Mutating a minibinder against a phosphate ABC transporter ATP-binding protein

The surface this binder covered was a stretch of aromatic and aliphatic side chains, many on loops, bordered by arginines. It belongs to the ATP-binding protein of a phosphate ABC transporter from Planctomycetota.

Target sequence: MCTVPDLTVEAGERVVIVGDNGAGKTTLLRVVVGLERDYDGVCRVDAVWRDIAFVHQHPFLFRGTVLSNVTYGLCARRVSRNTARKQALYWLDRLGVARLADANSQTLSGGERRRVALARALAVDPALLVLDEPLADMDDQGAEAARTVLAELSRATIMIASPTQPPEGLATRVYRLANAAFEKEHSK

Starting minibinder, 85 residues: SLDGKIVDGMPLPVDPFIMQLAPYLPESLLDEVDKIRKKGKVTVKEIKELLRKILDYLADNGMELENASQDQVIEMFEKFVEENN

Here is the predicted structure of the unmutated complex.
């Protein structure tokens, strides 16, 4: 349980919530996406739940190829197969995993899975992109690719939970959430 | 049988699963999720029926989950309900 200071996120912002593990970052993200309702105060989100893409730190993938995983959302939106494939390859390339397009999703490393899951979420162009520690366990090259892609998005509003300061240029705003400093009045 | 048991419609006990799938589901299924979320209280049977429709759609479109069959997803949901009720 934690207290969040007043927080307003404007459309198109990239907000990073920084704090130690256990500070309440994941809980805050769950409140934003409507998965947690046990809180005092007000949370208003203009995006409806189905326009929100939430990428968990340990994302699942579908059986099959990396490419198929990234095309499914476009196909569900009735994008032509050729267009969906081109868009999927574009995002896979931007995230440094295009070489894996034909690989079986079950053979991926954890960092590769995270980049494929991020590509998959980006492909459907969500109004609100919520990312729980998206850069964790990536090498420097993968983290830089993800940073660059996220910084270039112009339409999406982005919320990121991170244990440490974000790379330069990623966030339009940074908020610090301190669980221990906050335990508030309950134990002292 | 847990089918008659009442649980909250929002957040659904399966919302973490559904929220990750939402970008990949057609509008007709998203509308059905909305209907259940708006009810406030639903039966376990209603949630299982929704899950089967989602899982059937995934299977029909080659979108099989890498670590679970349809029956296993339903069983995991039932176990979650037992443990929290």
């Amino acid at each position: 349980m934690c207290t969040v200071p007043d927080l307003t996120v404007e459309a198109g912002e990239r907000v990073v919530i920084v704090g130690d593990n256990g500070a309440g970052k994941t809980t805050l993200l769950r409140v934003v996406v409507g998965l947690e309702r046990d809180y005092d105060g007000v949370c208003r989100v203009d995006a409806v739940w189905r326009d929100i893409a939430f990428v968990h730190q340990h994302p699942f993938l579908f059986r099959g190829t990396v490419l198929s995983n990234v095309t499914y959302g476009l196909c569900a939106r009735r994008v032509s197969r050729n267009t969906a494939r081109k868009q999927a390859l574009y995002w896979l390339d931007r995230l440094g995993v295009a070489r894996l397009a034909d690989a079986n999703s079950q053979t991926l490393s954890g960092g590769e899975r995270r980049r494929v899951a991020l590509a998959r979420a980006l492909a459907v162009d969500p109004a609100l992109l919520v990312l729980d520690e998206p850069l964790a366990d990536m090498d420097d090259q993968g983290a830089e690719a993800a940073r660059t892609v996220l910084a270039e998005l112009s339409r999406a509003t982005i919320m990121i939970a991170s244990p440490t300061q974000p790379p330069e240029g990623l966030a339009t705003r940074v908020y610090r959430l301190a669980n221990a400093a906050f335990e508030k009045e309950h134990s002292k | 049988s847990l089918d008659g048991k009442i649980v909250d419609g929002m957040p659904l006990p399966v919302d973490p699963f559904i929220m990750q799938l939402a970008p990949y589901l057609p509008e007709s299924l998203l509308d059905e999720v909305d209907k259940i979320r708006k009810k406030g209280k639903v039966t376990v049977k209603e949630i299982k029926e929704l899950l089967r429709k989602i899982l059937d759609y995934l299977a029909d479109n080659g979108m099989e989950l890498e670590n679970a069959s349809q029956d296993q997803v339903i069983e995991m949901f039932e176990k979650f309900v037992e443990e929290n009720n």

All structures and outcomes here were predicted by a model, and none was tested experimentally.

At the start, the binder's first helix lay across target L35, W49, F60 and F62. Its second helix met target W49 and R50, and a later loop ran alongside target F60 to R63. Every mutation below was in the binder.

Predicted binding improved with F17I, the first candidate. Neither side chain made steady contact with the target. Elsewhere, binder E66 gained a hydrogen bond to the backbone of target L61, while binder E27 lost its salt bridge to target R50. The contacts did not clearly explain the gain, but I17 entered the running best.

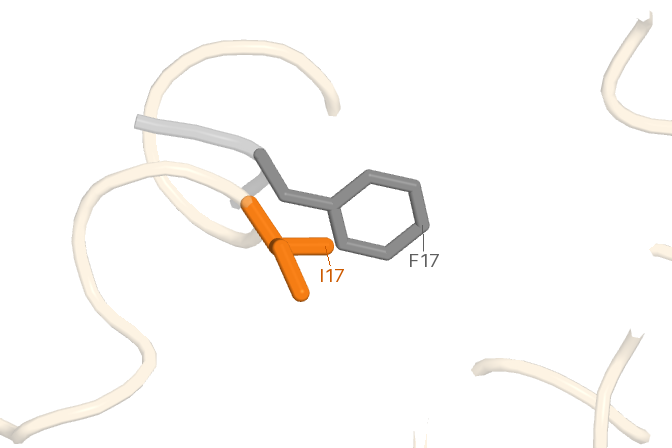
F17I, with the old side chain in gray and the new in orange; target residues, blue in close-ups, are too distant to appear here. The close-ups each come from a single predicted structure, whose polar contacts are dashed; the text goes by what most predictions agree on, which may be fewer bonds.

The M10E variant's predicted affinity was essentially maintained. The methionine had no persistent contact in the running best, and the glutamate only grazed target R37, apparently without forming a useful charge pair. M10 stayed.

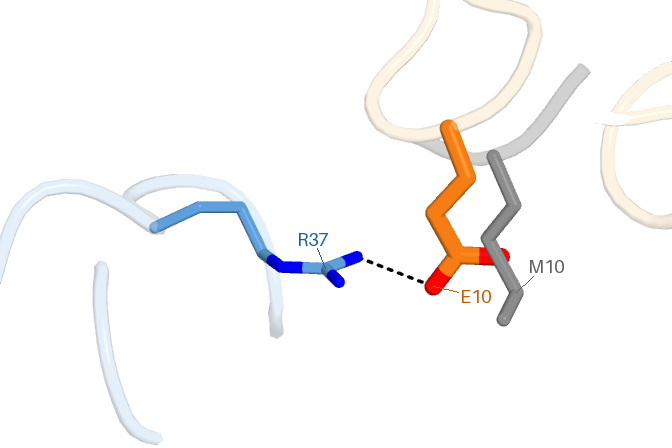
M10E beside target R37.

When Q20D/P23F/Y24F was introduced, the modelled complex was far weaker. In the first helix, Q20 had rested on target F60, P23 on target A53, and Y24 on target G73 and R120. The mutant could not be placed reliably, so I could neither read its contacts nor blame any one mutation. It was set aside.

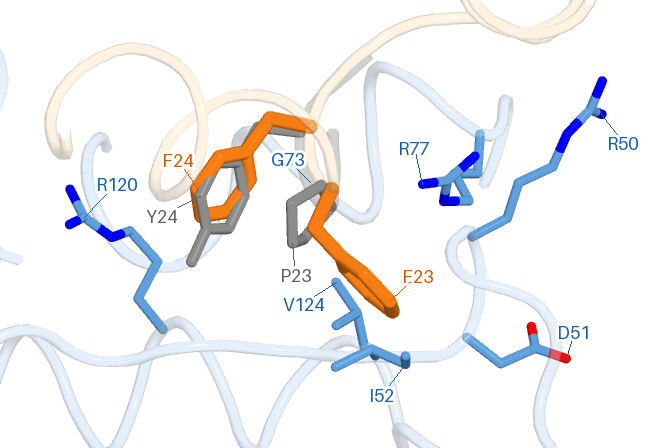
P23F and Y24F with target R50, D51, I52, G73, R77, R120 and V124.

Our model estimated that R37F greatly diminished binding. This second-helix arginine had lain against target W49, whereas the phenylalanine sat on target L35 and the target's own R37. Binder M19 also lost touch with target W49. Arginine can stack favorably on tryptophan, and losing that arrangement may have been the cost. The arginine was kept.

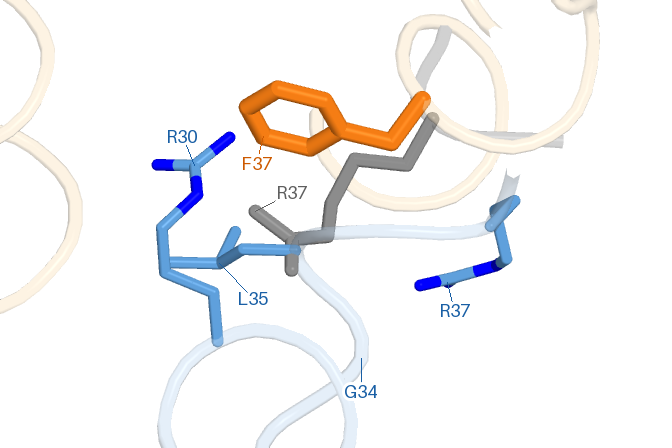
Binder R37F, with the old binder overlaid on the new pose, near target R30, G34, L35 and R37.

Swapped into the running best, P16L/Y24F/E66D boosted predicted binding. The binder shifted, and L16 reached target F54, where the proline had only brushed target L35. F24 gave up the tyrosine's hydrogen bond to target R120 but kept its packing and added target F62 and Y72. In the loop, the shorter D66 retained the salt bridge to target R113, paired backbone to backbone with target L61, and hydrogen-bonded to target S105. Binder I17 now touched target F60 as well. Fuller coverage of the aromatics plausibly helped, though the credit could not be divided. All three mutations were carried forward.

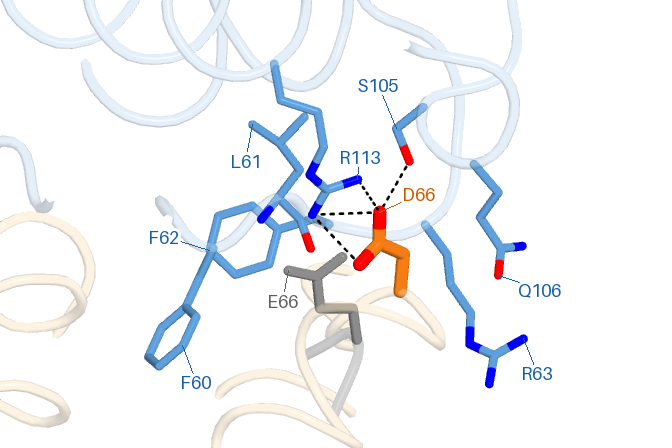
E66D among target F60, L61, F62, R63, S105, Q106 and R113.

The computed binding call for L65F was a loss. Like the leucine, the new ring in this loop lay against target F60 and F62, but binder L21 came off target F60 and binder N67 stopped packing against target Q106. The extra bulk probably disturbed its neighbors, and L65 stayed.

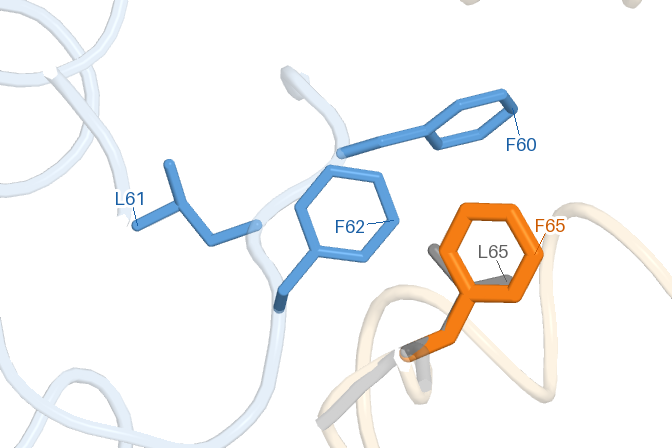
L65F against target F60, L61 and F62.

Predicted binding held about level with P23F. The proline had only skimmed target R77, while the phenylalanine spread over target D51, I52, R77 and V124. Touching more surface brought no evident benefit, and the running best was unchanged.

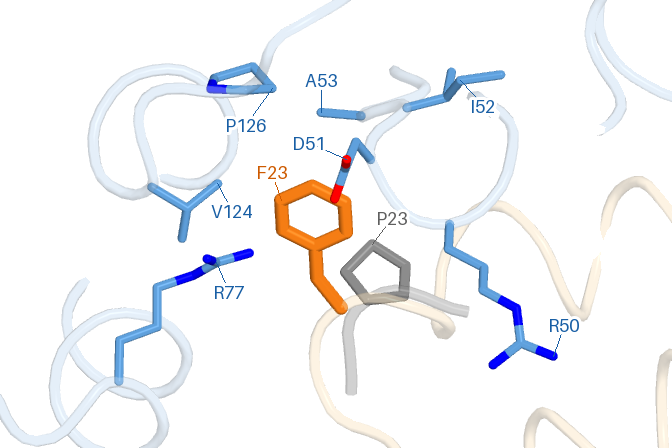
P23F with target D51, I52, R77, V124 and their neighbors.

The Q20S/M63L/Q72R variant's computed affinity decreased sharply. Binder Q20 had fitted against target F54, H56 and F60 and hydrogen-bonded to the F60 backbone; serine kept only the packing against F60. Binder R72, in the fourth helix, still met target H58 and F60 but lacked the glutamine's hydrogen bond to the H58 backbone. Binder L63 covered target F62 and Y72, as methionine had. I suspected the lost glutamines, though this discarded candidate isolated neither.

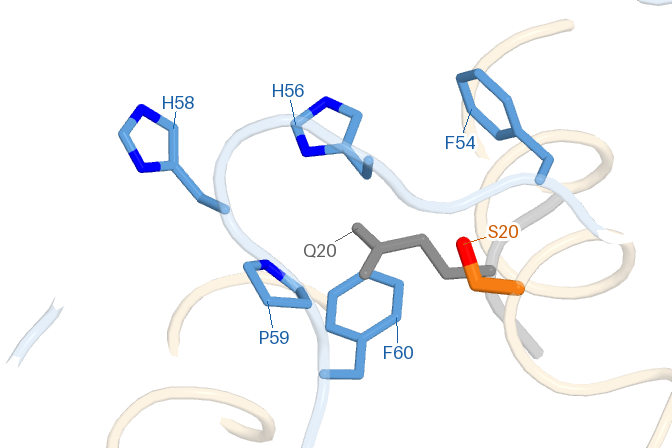
Q20S with target F54, H56, H58, P59 and F60.

With K38V introduced, the predicted complex was little different. The lysine, on the second helix, had made only glancing contact with target R37, and valine made nothing lasting. The position seemed peripheral, and the mutation was not adopted.

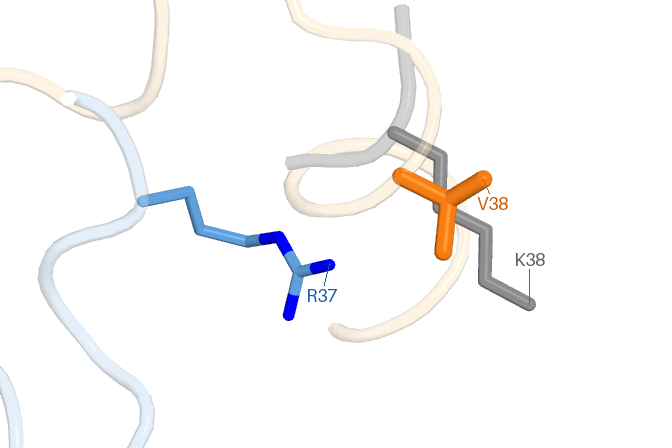
K38V near target R37.

The model estimated that S69V severely diminished binding. In the fourth helix, the serine had nestled against target F60 and hydrogen-bonded to target R113 and the backbone of target L61. Valine, branched and without a hydroxyl, lost those bonds and hardly reached F60. The backbone bonds from binder L65 to target R63 and binder D66 to target L61 went too, suggesting that the serine helped seat the adjoining loop. S69 was retained.

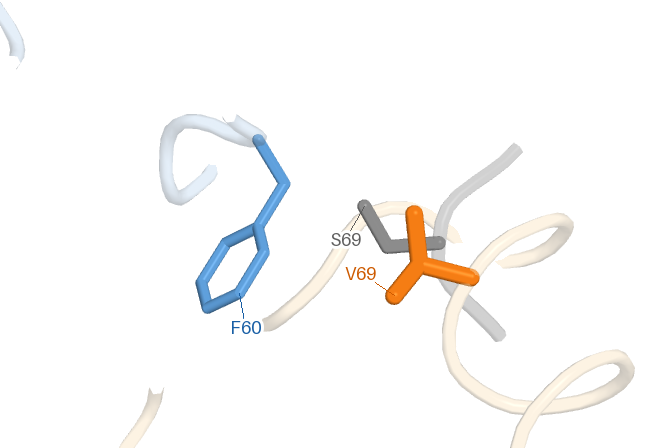
S69V beside target F60, with the old binder overlaid on the new pose.

Placed in the running best, A68E did not appreciably alter predicted binding. The alanine had scarcely touched target R113, and the glutamate formed a salt bridge with it. Binder D66 already paired with that arginine, so another carboxylate may have earned no more than it cost to strip of water. A68 remained.

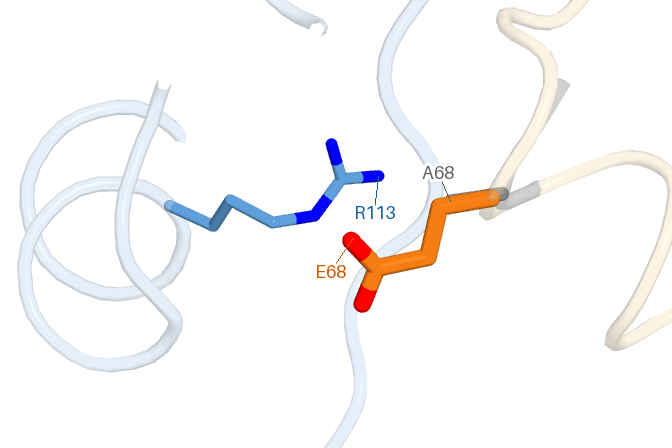
A68E next to target R113.

For A22V, the computed call on binding was a gain. Alanine had touched only target W49, whereas valine also reached target R50 and I52, probably filling spare room beside the first helix. Binder P23 settled against target A53, and binder M10 and D15 gained contacts with target R30. This candidate became the running best.

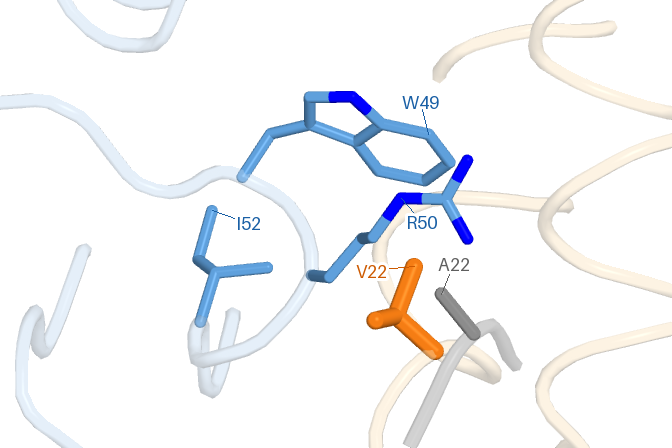
A22V with target W49, R50 and I52.

Predicted binding worsened greatly with P23F/M63I/L65F. F23 again spread widely, over target residues including I52, V124 and P126, but binder V22 lost target I52 and binder Q20 lost target F54. Binder I63 and F65 kept their predecessors' partners. L65F had already hurt alone, and F23 may now have competed with V22 for space. None was kept.

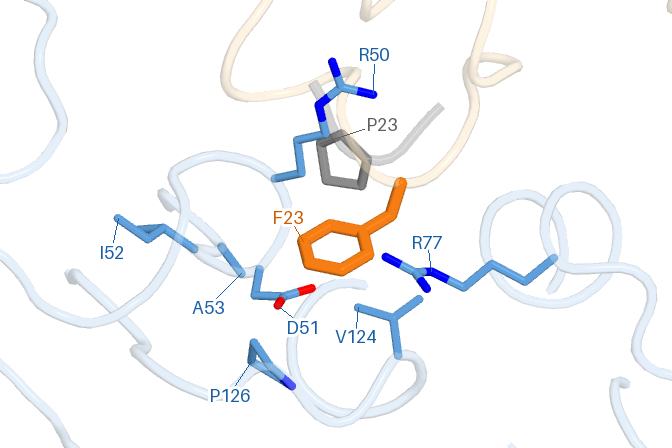
P23F among target I52, A53, R77, V124, P126 and nearby residues.

The Q20D variant's expected affinity fell steeply. Aspartate still touched target F60 and hydrogen-bonded to its backbone, but no longer reached target F54 or H56, the same packing that serine had lost. Glutamine's length and neutrality therefore seemed to matter beyond the hydrogen bond. This might also account for the earlier result with Q20D/P23F/Y24F, and Q20 stayed.

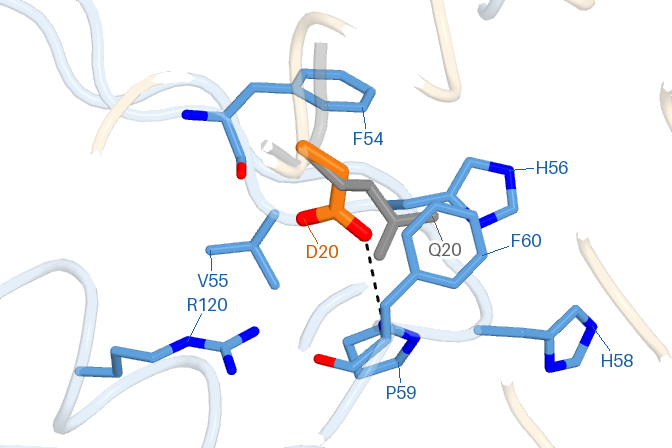
Q20D with target F54, H56, F60 and surrounding residues.

When M10E/M63I/L65F was introduced, the predicted complex was much weaker. Binder position 10 lost its backbone hydrogen bond to target R30, and position 65 lost its own to target R63, while I63 remained on target F62 and Y72. The binder shifted, bringing its N-terminal residues against target G22, T27 and V31 and pulling its L12 and D15 off target R30. The shift could not be assigned to one mutation, and the running best stood.

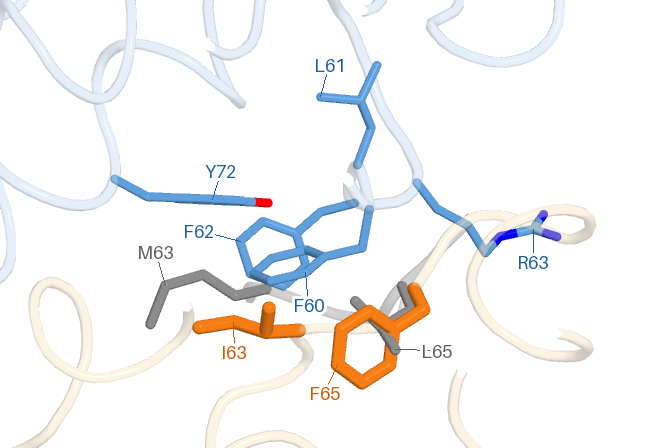
L65F and M63I with target F60, L61, F62, R63 and Y72.

Our model estimated that M10E/R37F/L65F diminished binding. E10 again lacked the bond to target R30. Binder F37 stayed on target L35 but traded the arginine's hydrogen bond to the target G34 backbone for one from its own backbone to target R37. F65 kept the leucine's contacts. The loss was milder than with R37F alone in an earlier design, so the effects apparently did not simply add. This candidate was also dropped.

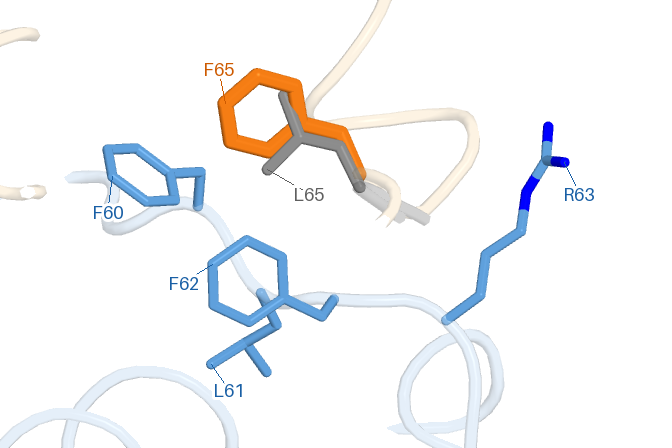
L65F beside target F60, L61, F62 and R63.

The overall best was the A22V candidate, carrying P16L/F17I/A22V/Y24F/E66D. It was predicted to bind far better than the starting design, with a confidently modelled interface.

Final sequence: SLDGKIVDGMPLPVDLIIMQLVPFLPESLLDEVDKIRKKGKVTVKEIKELLRKILDYLADNGMELDNASQDQVIEMFEKFVEENN

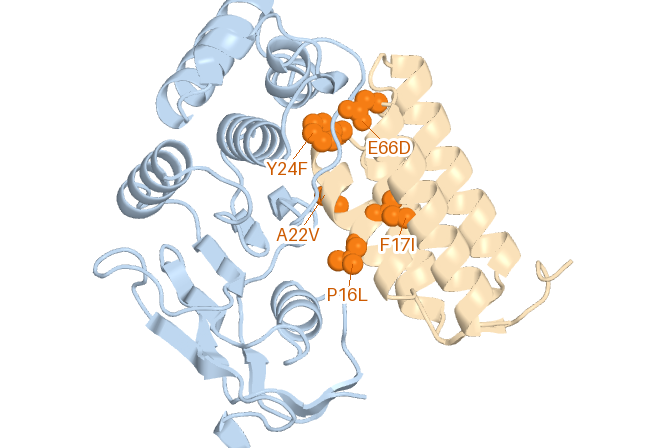
The final complex, with the target in pale blue, the binder in pale orange and the side chains changed from the start as orange spheres.

For this target, the predictions favored a largely hydrophobic first helix: binder L16 on target F54, I17 and L21 on target F60, V22 against target W49 and I52, and F24 against target F62 and Y72. They also favored precisely sized polar residues, with binder Q20 spanning target F54, H56 and F60, and binder S69 and D66 engaging the target's L61 backbone and R113. L16, F24 and D66 were supported only as a group. In the binder's loop, leucine suited position 65, and its second helix kept arginine at 37 and acidic residues facing target R50.

The predictions argued against shortening binder Q20, replacing S69 with a branched hydrophobe, or putting phenylalanine at 37 or 65. An extra ring at 23 or an extra charge at 10 or 68 brought no predicted gain, even where it added contacts.